Biochemist: A glutamine stands out at the end of a largely hydrophobic stretch of helix in our target, a STAS-like domain-containing protein from Xanthomonadaceae. The binder is a nanobody, numbered sequentially rather than by an antibody scheme.

Target: MNDQVAEADMPREFVYSVAKSYTRFPGGRRRKHGEHSGEEFRESVVLPLLAQYDLITFDLTGSAGYSSGFLDEAFGELGSILGFKEARRRIKIVADDDPDAVETAWQRIRDAASEKRGH

Starting nanobody: QVQLQESGGGLVQAGGSLRLSCAASRSIFSNYVMNWYRQPPGMQRELVATILTIGNTLYADSVKGRFTISRDRARNTVYLQMNSLKPEDTGVYYCNAVLVRARSIRGETYWGQGTQVTVSS

This is the structural model for those sequences.
Amino acid sequence: MNDQVAEADMPREFVYSVAKSYTRFPGGRRRKHGEHSGEEFRESVVLPLLAQYDLITFDLTGSAGYSSGFLDEAFGELGSILGFKEARRRIKIVADDDPDAVETAWQRIRDAASEKRGH
Amino acid sequence: QVQLQESGGGLVQAGGSLRLSCAASRSIFSNYVMNWYRQPPGMQRELVATILTIGNTLYADSVKGRFTISRDRARNTVYLQMNSLKPEDTGVYYCNAVLVRARSIRGETYWGQGTQVTVSS
Repeated sequence: MNDQVAEADMPREFVYSVAKSYTRFPGGRRRKHGEHSGEEFRESVVLPLLAQYDLITFDLTGSAGYSSGFLDEAFGELGSILGFKEARRRIKIVADDDPDAVETAWQRIRDAASEKRGH
Repeated sequence: QVQLQESGGGLVQAGGSLRLSCAASRSIFSNYVMNWYRQPPGMQRELVATILTIGNTLYADSVKGRFTISRDRARNTVYLQMNSLKPEDTGVYYCNAVLVRARSIRGETYWGQGTQVTVSS
């Protein structure tokens, strides 16, 4: 059986709204801590979308707020998975009403990437 | 391994409707993102609709409001309800499954064989 990997001849981009498509009420860090965790979001939304699109914009606007644990688990772990340069190339993070969340997410990506040793 | 089989394609007049089905060889809904792609004549395959493992649905702008992706867990089947069809919707429609991975963007993908949809004006 020949399994085909999805390919793009031109950049594929998508804008994903957390408030509209996932929840207005993001939870904590991990699934065991409750609904709509950063772990769930990473595994069920972030990583699958990155497998299908060359660039994803995550729009954090309109949610009730984001804990540092949520942002670290949802986005920060991309630093260890992809490294900083690839994360910068593959995602954008915007939040019209919460610029501190954007900065926190990128700080966590940067921190996790500095701990990663390749691969 | 997941095997996917599409059905429900055919010839339909513009303004009409079709429902495509994608039967999976095993239970897929806890571990796979399911997609519908289409390939218009002479063009590249394009993503049309997605249903994530958490039930969240996403659509290409060209079909939003007209197409609906859904699933039936008991039948291991994903559907694409296509309403208000246009000649531009003509193409081969493929079901696609992507294995969700906890720490990778490299998900294994599986494709069906495709089902032809032809929308006459």

Structural biologist: That glutamine is target Gln52. Every structure and outcome here is a model's prediction, unverified by measurement. Each step changes the best nanobody so far, which we call the parent.

Biochemist: In the binder, Asn35 hydrogen-bonds to target Gln52, Leu58 rests on target Phe14 and Tyr16, and Ala102 grazes target Arg42, Glu43 and Leu47. Is binding impaired by N35L/L58S/A102R?

Structural biologist: Yes, severely, the model predicts. No reliable complex emerges, and with three changes together, this step cannot single out a cause.

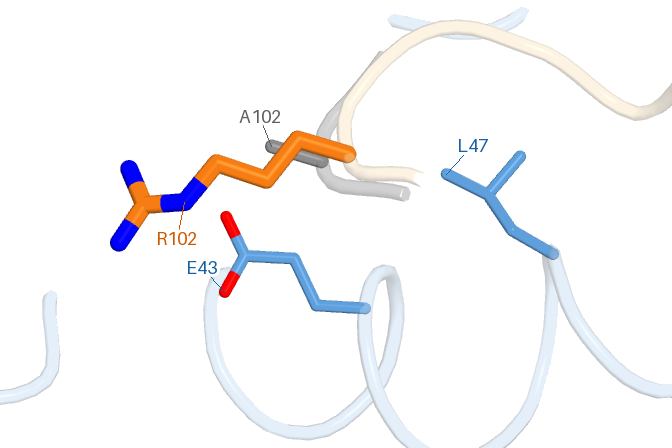
A102R is shown with the old side chain in gray, the new one in orange, and target Glu43 and Leu47 in blue. Here and below, any dashes link polar atoms that lie close in one sampled model; the discussion ignores those that don't recur across predictions.

Biochemist: True or false: N35Y, replacing just the CDR1 partner of target Gln52, binds less tightly than the parent.

Structural biologist: True, it is predicted to bind far less tightly. The nanobody has no convincing placement, perhaps because tyrosine is too bulky to reproduce the small amide's hydrogen bond.

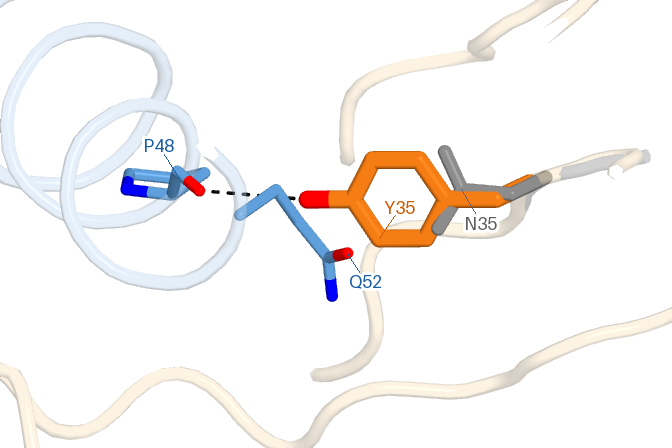
N35Y is shown with target Pro48 and Gln52.

Biochemist: Assess whether N35L alone, at that same contact, is likely to gain or lose affinity.

Structural biologist: Likely to lose a great deal, again without a settled pose. Leucine is close to asparagine in size, so both replacements suggest that the bond to target Gln52 matters.

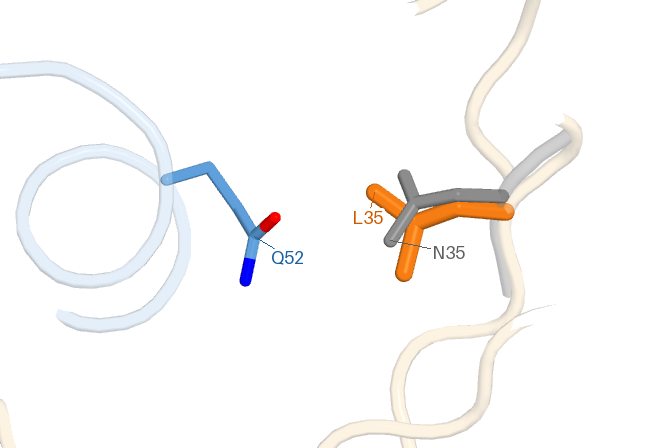
N35L appears beside target Gln52.

Biochemist: Ser104 in CDR3 only brushes target Leu47. Does S104W impair binding?

Structural biologist: Yes, predicted binding weakens. The tryptophan finds no stable partner and the nanobody shifts, possibly to accommodate its bulk. Binder Val98 and Arg106 pick up target Ala51 and Asp54, respectively, but binder Leu52 leaves target Val45, and binder Arg103 loses its hydrogen bond to target Ser80.

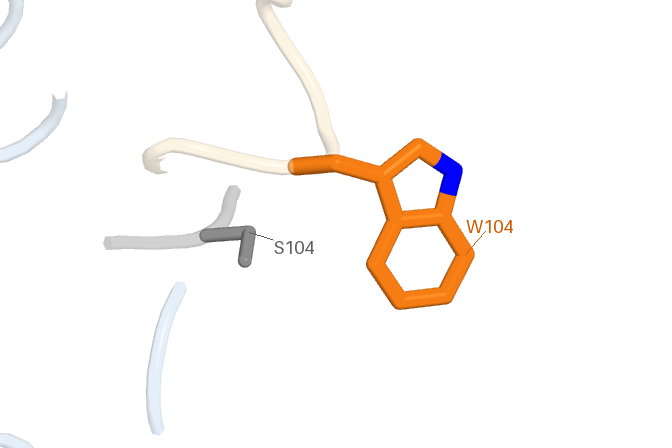
S104W is shown with the binders superimposed and no target residue near enough to draw.

Biochemist: Ile54 in CDR2 lies against target Tyr22 and Ser44. True or false: I54T loosens binding.

Structural biologist: True, in the model. Threonine keeps only a glancing contact with target Ser44, so the larger, nonpolar isoleucine probably covers this patch better.

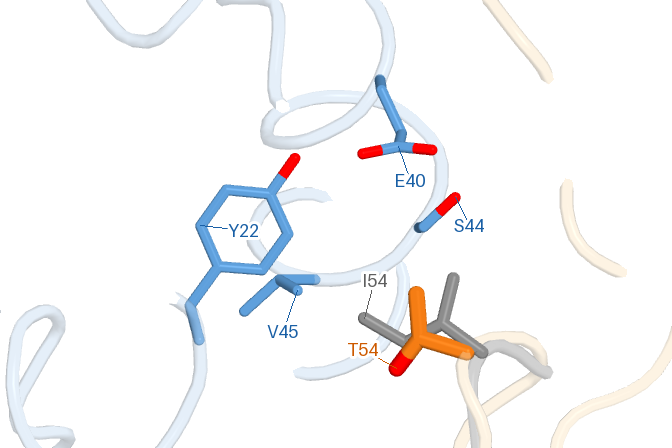
I54T is drawn with target Tyr22, Glu40, Ser44 and Val45.

Biochemist: Binder Val33 sits on target Pro48, Ser104 skims target Leu47, and Ile105 nestles against target Leu50 and Leu82. Is V33I/S104N/I105S likely to gain or lose affinity?

Structural biologist: Likely to lose heavily, with no dependable binding mode. A small polar serine would suit those target leucines poorly, though the other two changes may contribute.

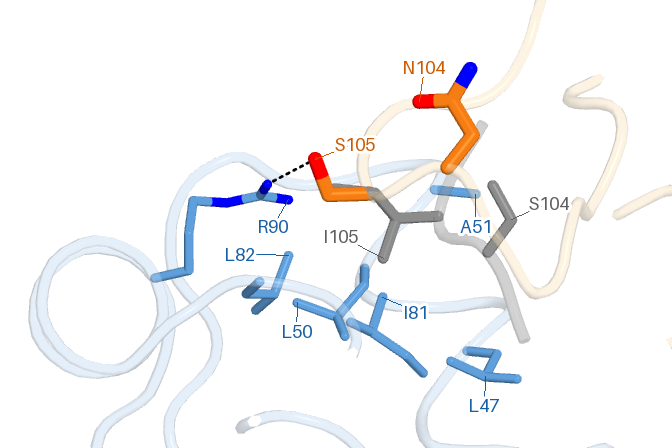
I105S and S104N appear with target Leu47, Leu50, Ile81 and Leu82.

Biochemist: In CDR3, Val98 just reaches target Gln52, while Tyr110 has no lasting contact. Is binding impaired by V98S/Y110L?

Structural biologist: Not at all; predicted binding improves, and this becomes the parent. Neither new residue holds the target steadily. Elsewhere, binder Leu47 now lies against target Gln52, binder Thr50 hydrogen-bonds to it, and the backbone of binder Ala102 bonds to target Arg42. The loops may settle differently, but the contacts don't reveal which change is responsible.

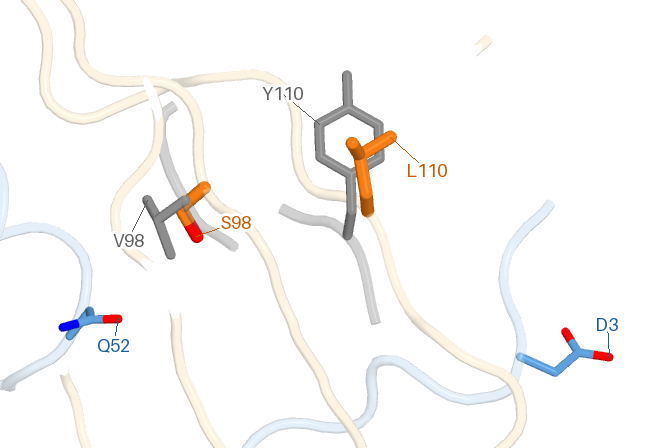
V98S/Y110L is shown with target Asp3 and Gln52.

Biochemist: Binder Arg103, though near the positive target Arg42, forms a salt bridge with target Glu77, hydrogen-bonds to Ser80 and leans on Ile81. Binder Ile105 meets target Leu50. True or false: R103E/I105P binds less tightly than the parent.

Structural biologist: True, by a wide predicted margin, and the model cannot place it reliably. Glutamate could repel target Glu77, and proline could distort CDR3.

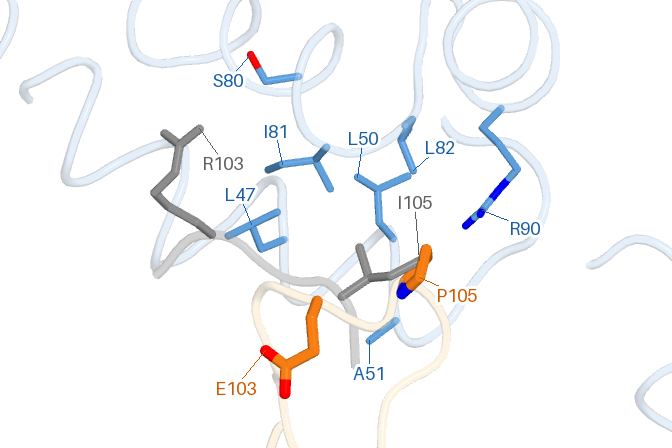
R103E/I105P is drawn with target Leu50, Ser80, Ile81 and Leu82.

Biochemist: V100A/R103Y/S104T replaces that arginine and two lightly engaged binder residues: Val100, by target Glu43 and Pro48, and Ser104, by target Leu47 and Ile81. Assess its affinity.

Structural biologist: Likely much lower, with no trustworthy pose. Tyrosine cannot make the salt bridge, which is one plausible cause among three changes.

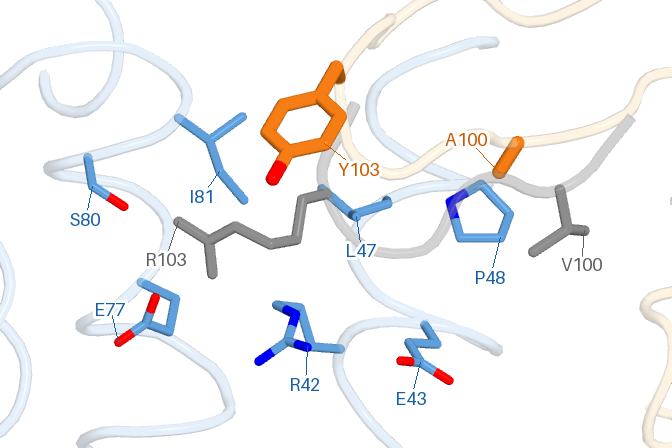
R103Y and V100A are overlaid on the parent's pose, with target Glu43, Pro48, Glu77 and Ser80.

Biochemist: Does R103Q/I105M, changing the partners of target Glu77 and Leu50, impair binding?

Structural biologist: Yes, the computed loss is large, and the docking is uncertain. Glutamine keeps polarity without charge, and methionine keeps hydrophobicity without branching; either difference might matter.

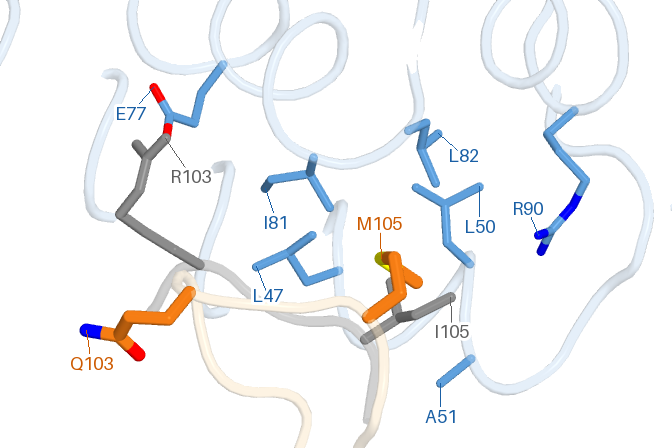
R103Q/I105M appears with target Leu50, Glu77, Ile81 and Leu82.

Biochemist: I54H/R103K/S104K keeps a positive charge opposite target Glu77, while also changing the residues by target Tyr22 and Leu47. True or false: it binds less tightly.

Structural biologist: True, far less tightly in the prediction, with no clear complex. Lysine may not reproduce arginine's hydrogen bonding, but the histidine or the added charge could equally be responsible.

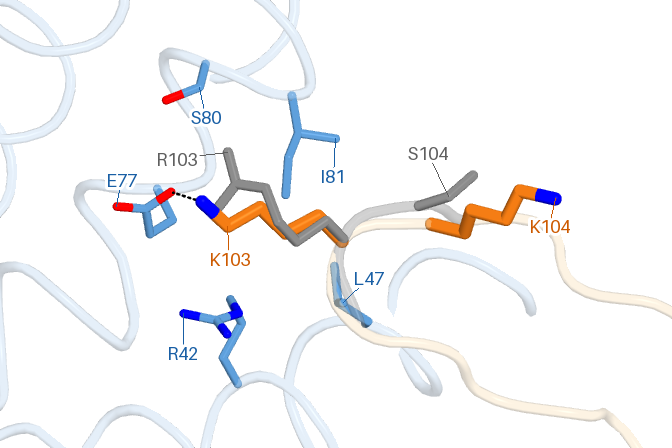
R103K and S104K are shown with target Arg42, Leu47, Glu77 and Ser80.

Biochemist: Binder Leu52 covers target Val45. Binder Ala102 touches target Glu43 and bonds through its backbone to target Arg42. Would L52F/A102G gain or lose affinity?

Structural biologist: It is expected to lose a lot, and no firm pose remains. Phenylalanine may fit poorly where leucine sits, and glycine may slacken CDR3.

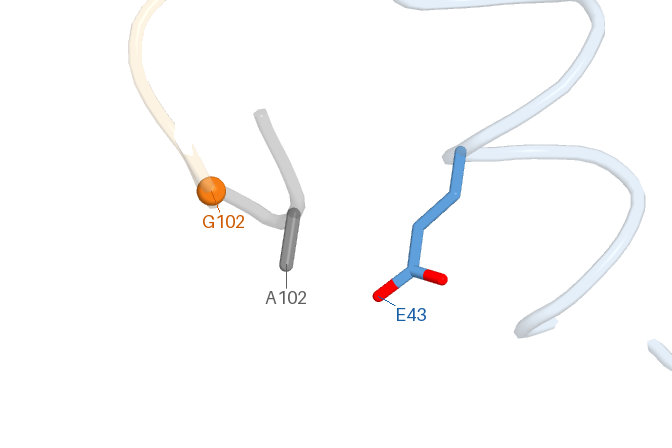
A102G is drawn beside target Glu43.

Biochemist: Leu58 in CDR2 currently rests on target Phe14. Is binding impaired by L58I?

Structural biologist: No, modelled binding is enhanced, and the change is carried forward. Ile58 keeps target Phe14 and adds target Tyr53, which binder framework residue Leu47 gives up. Moving the branch nearer the backbone seems to suit this aromatic patch.

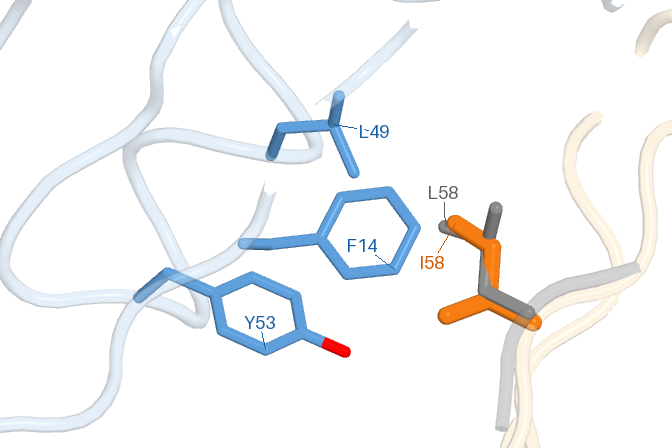
L58I appears with target Phe14, Leu49 and Tyr53.

Biochemist: Binder Ile105 now contacts target Leu50, Ala51 and Leu82. True or false: I105P alone weakens binding.

Structural biologist: True, the predicted drop is steep, leaving no credible pose even with binder Arg103 intact. Lost hydrophobic packing would fit all the replacements here, although proline also constrains the backbone.

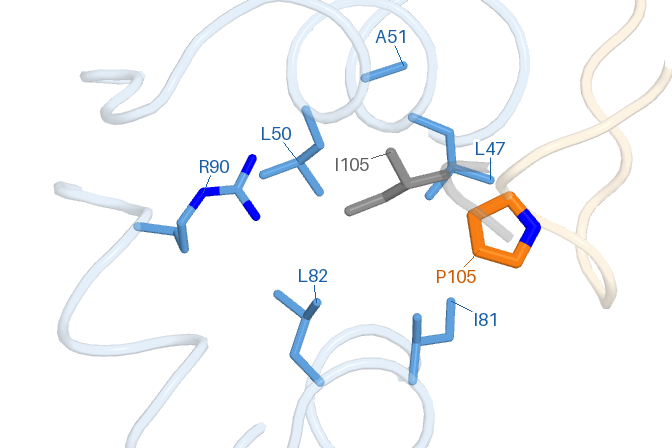
I105P is shown with target Leu50, Ala51, Ile81 and Leu82.

Biochemist: Assess L52A, which shortens the CDR2 side chain lying on target Val45.

Structural biologist: Affinity likely falls sharply, and the model finds no secure placement. Alanine is probably too short to fill the space. Together with the less clear-cut phenylalanine step, this suggests that leucine's size and shape matter.

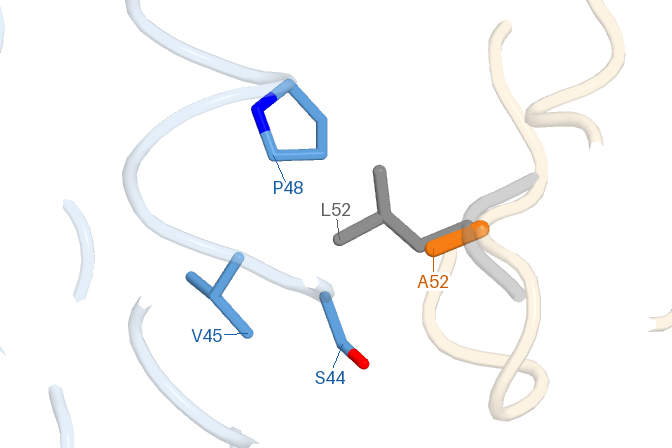
L52A is overlaid on the parent's pose, with target Ser44, Val45 and Pro48.

Biochemist: Binder Thr53 grazes target Ser44, while binder Ser98 and Leu110 lack steady partners. Does T53P/S98L/L110Y impair binding?

Structural biologist: No, it is predicted to strengthen binding, and it becomes the parent. Pro53 sits against target Pro48, Leu98 reaches target Ala51 and Gln52, and the restored Tyr110 stays unengaged. Binder Leu52, Ile54 and Val100 add target Leu49, Glu40 and Leu47, respectively, while some contacts go, including the backbone bond to target Arg42. Better nonpolar coverage of the helix is a likely reason, though no single change can take the credit.

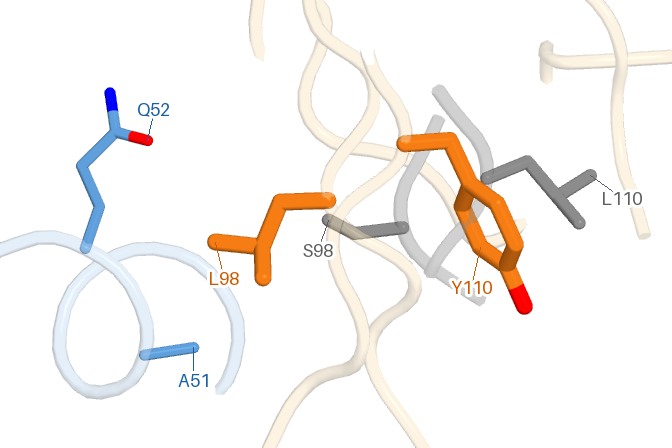
S98L and L110Y are drawn with target Ala51 and Gln52.

Biochemist: In CDR3, Leu98 lies on target Ala51 and Gln52, Arg101 skims target Leu47, and Thr109 has no consistent contact. True or false: L98V/R101G/T109E binds less tightly than the parent.

Structural biologist: True, according to the model. Val98 scarcely reaches target Gln52, Gly101 still skims target Leu47, and Glu109 finds no stable partner. Losing leucine's reach may explain it, but added flexibility or altered charge could contribute.

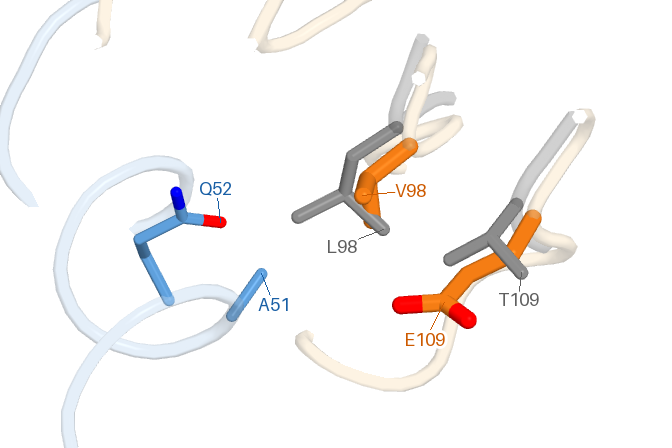
L98V and T109E appear with target Ala51 and Gln52.

Biochemist: Which design comes out best overall?

Structural biologist: The one carrying T53P/L58I/V98L relative to the start. It is predicted to bind far better than the original, with a confidently modelled interface.

Final nanobody: QVQLQESGGGLVQAGGSLRLSCAASRSIFSNYVMNWYRQPPGMQRELVATILPIGNTIYADSVKGRFTISRDRARNTVYLQMNSLKPEDTGVYYCNALLVRARSIRGETYWGQGTQVTVSS

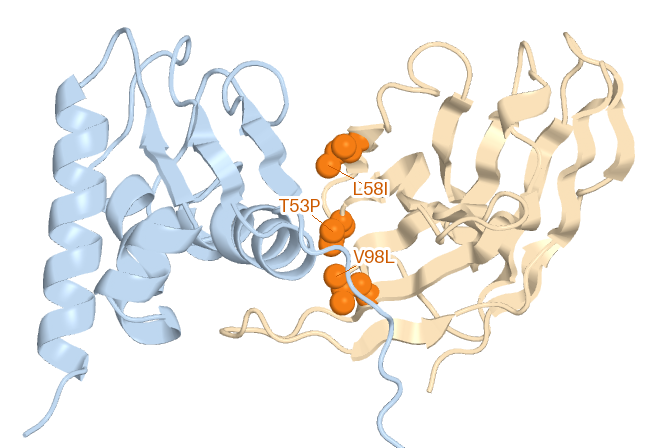
The whole final complex shows the target in pale blue, the binder in pale orange, and side chains that differ from the start as orange spheres.

Biochemist: So what does this target want from a binder?

Structural biologist: The predictions favor closely fitted nonpolar side chains along its helical face. Binder Val33, Pro53 and Val100 gather around target Pro48. Binder Leu52 meets target Leu49, Leu98 covers target Ala51 and Gln52, and Ile105 lies against target Leu50 and Leu82. Isoleucine also suits binder positions 54 and 58, against target Tyr22 and Phe14.

Polar partners complete the fit: binder Asn35 and Thr50 for target Gln52, Asn56 for target Tyr16 and the Ser21 backbone, and Arg103 for target Glu77 and Ser80. The case for Asn35 is the most direct, since Arg103 is never changed alone and the other two are never varied.

In the binder, the predictions disfavor leucine or tyrosine at 35, alanine at 52, threonine at 54, tryptophan at 104 and proline at 105. They favor keeping the polar anchors while refining the shape of the hydrophobic surface around them.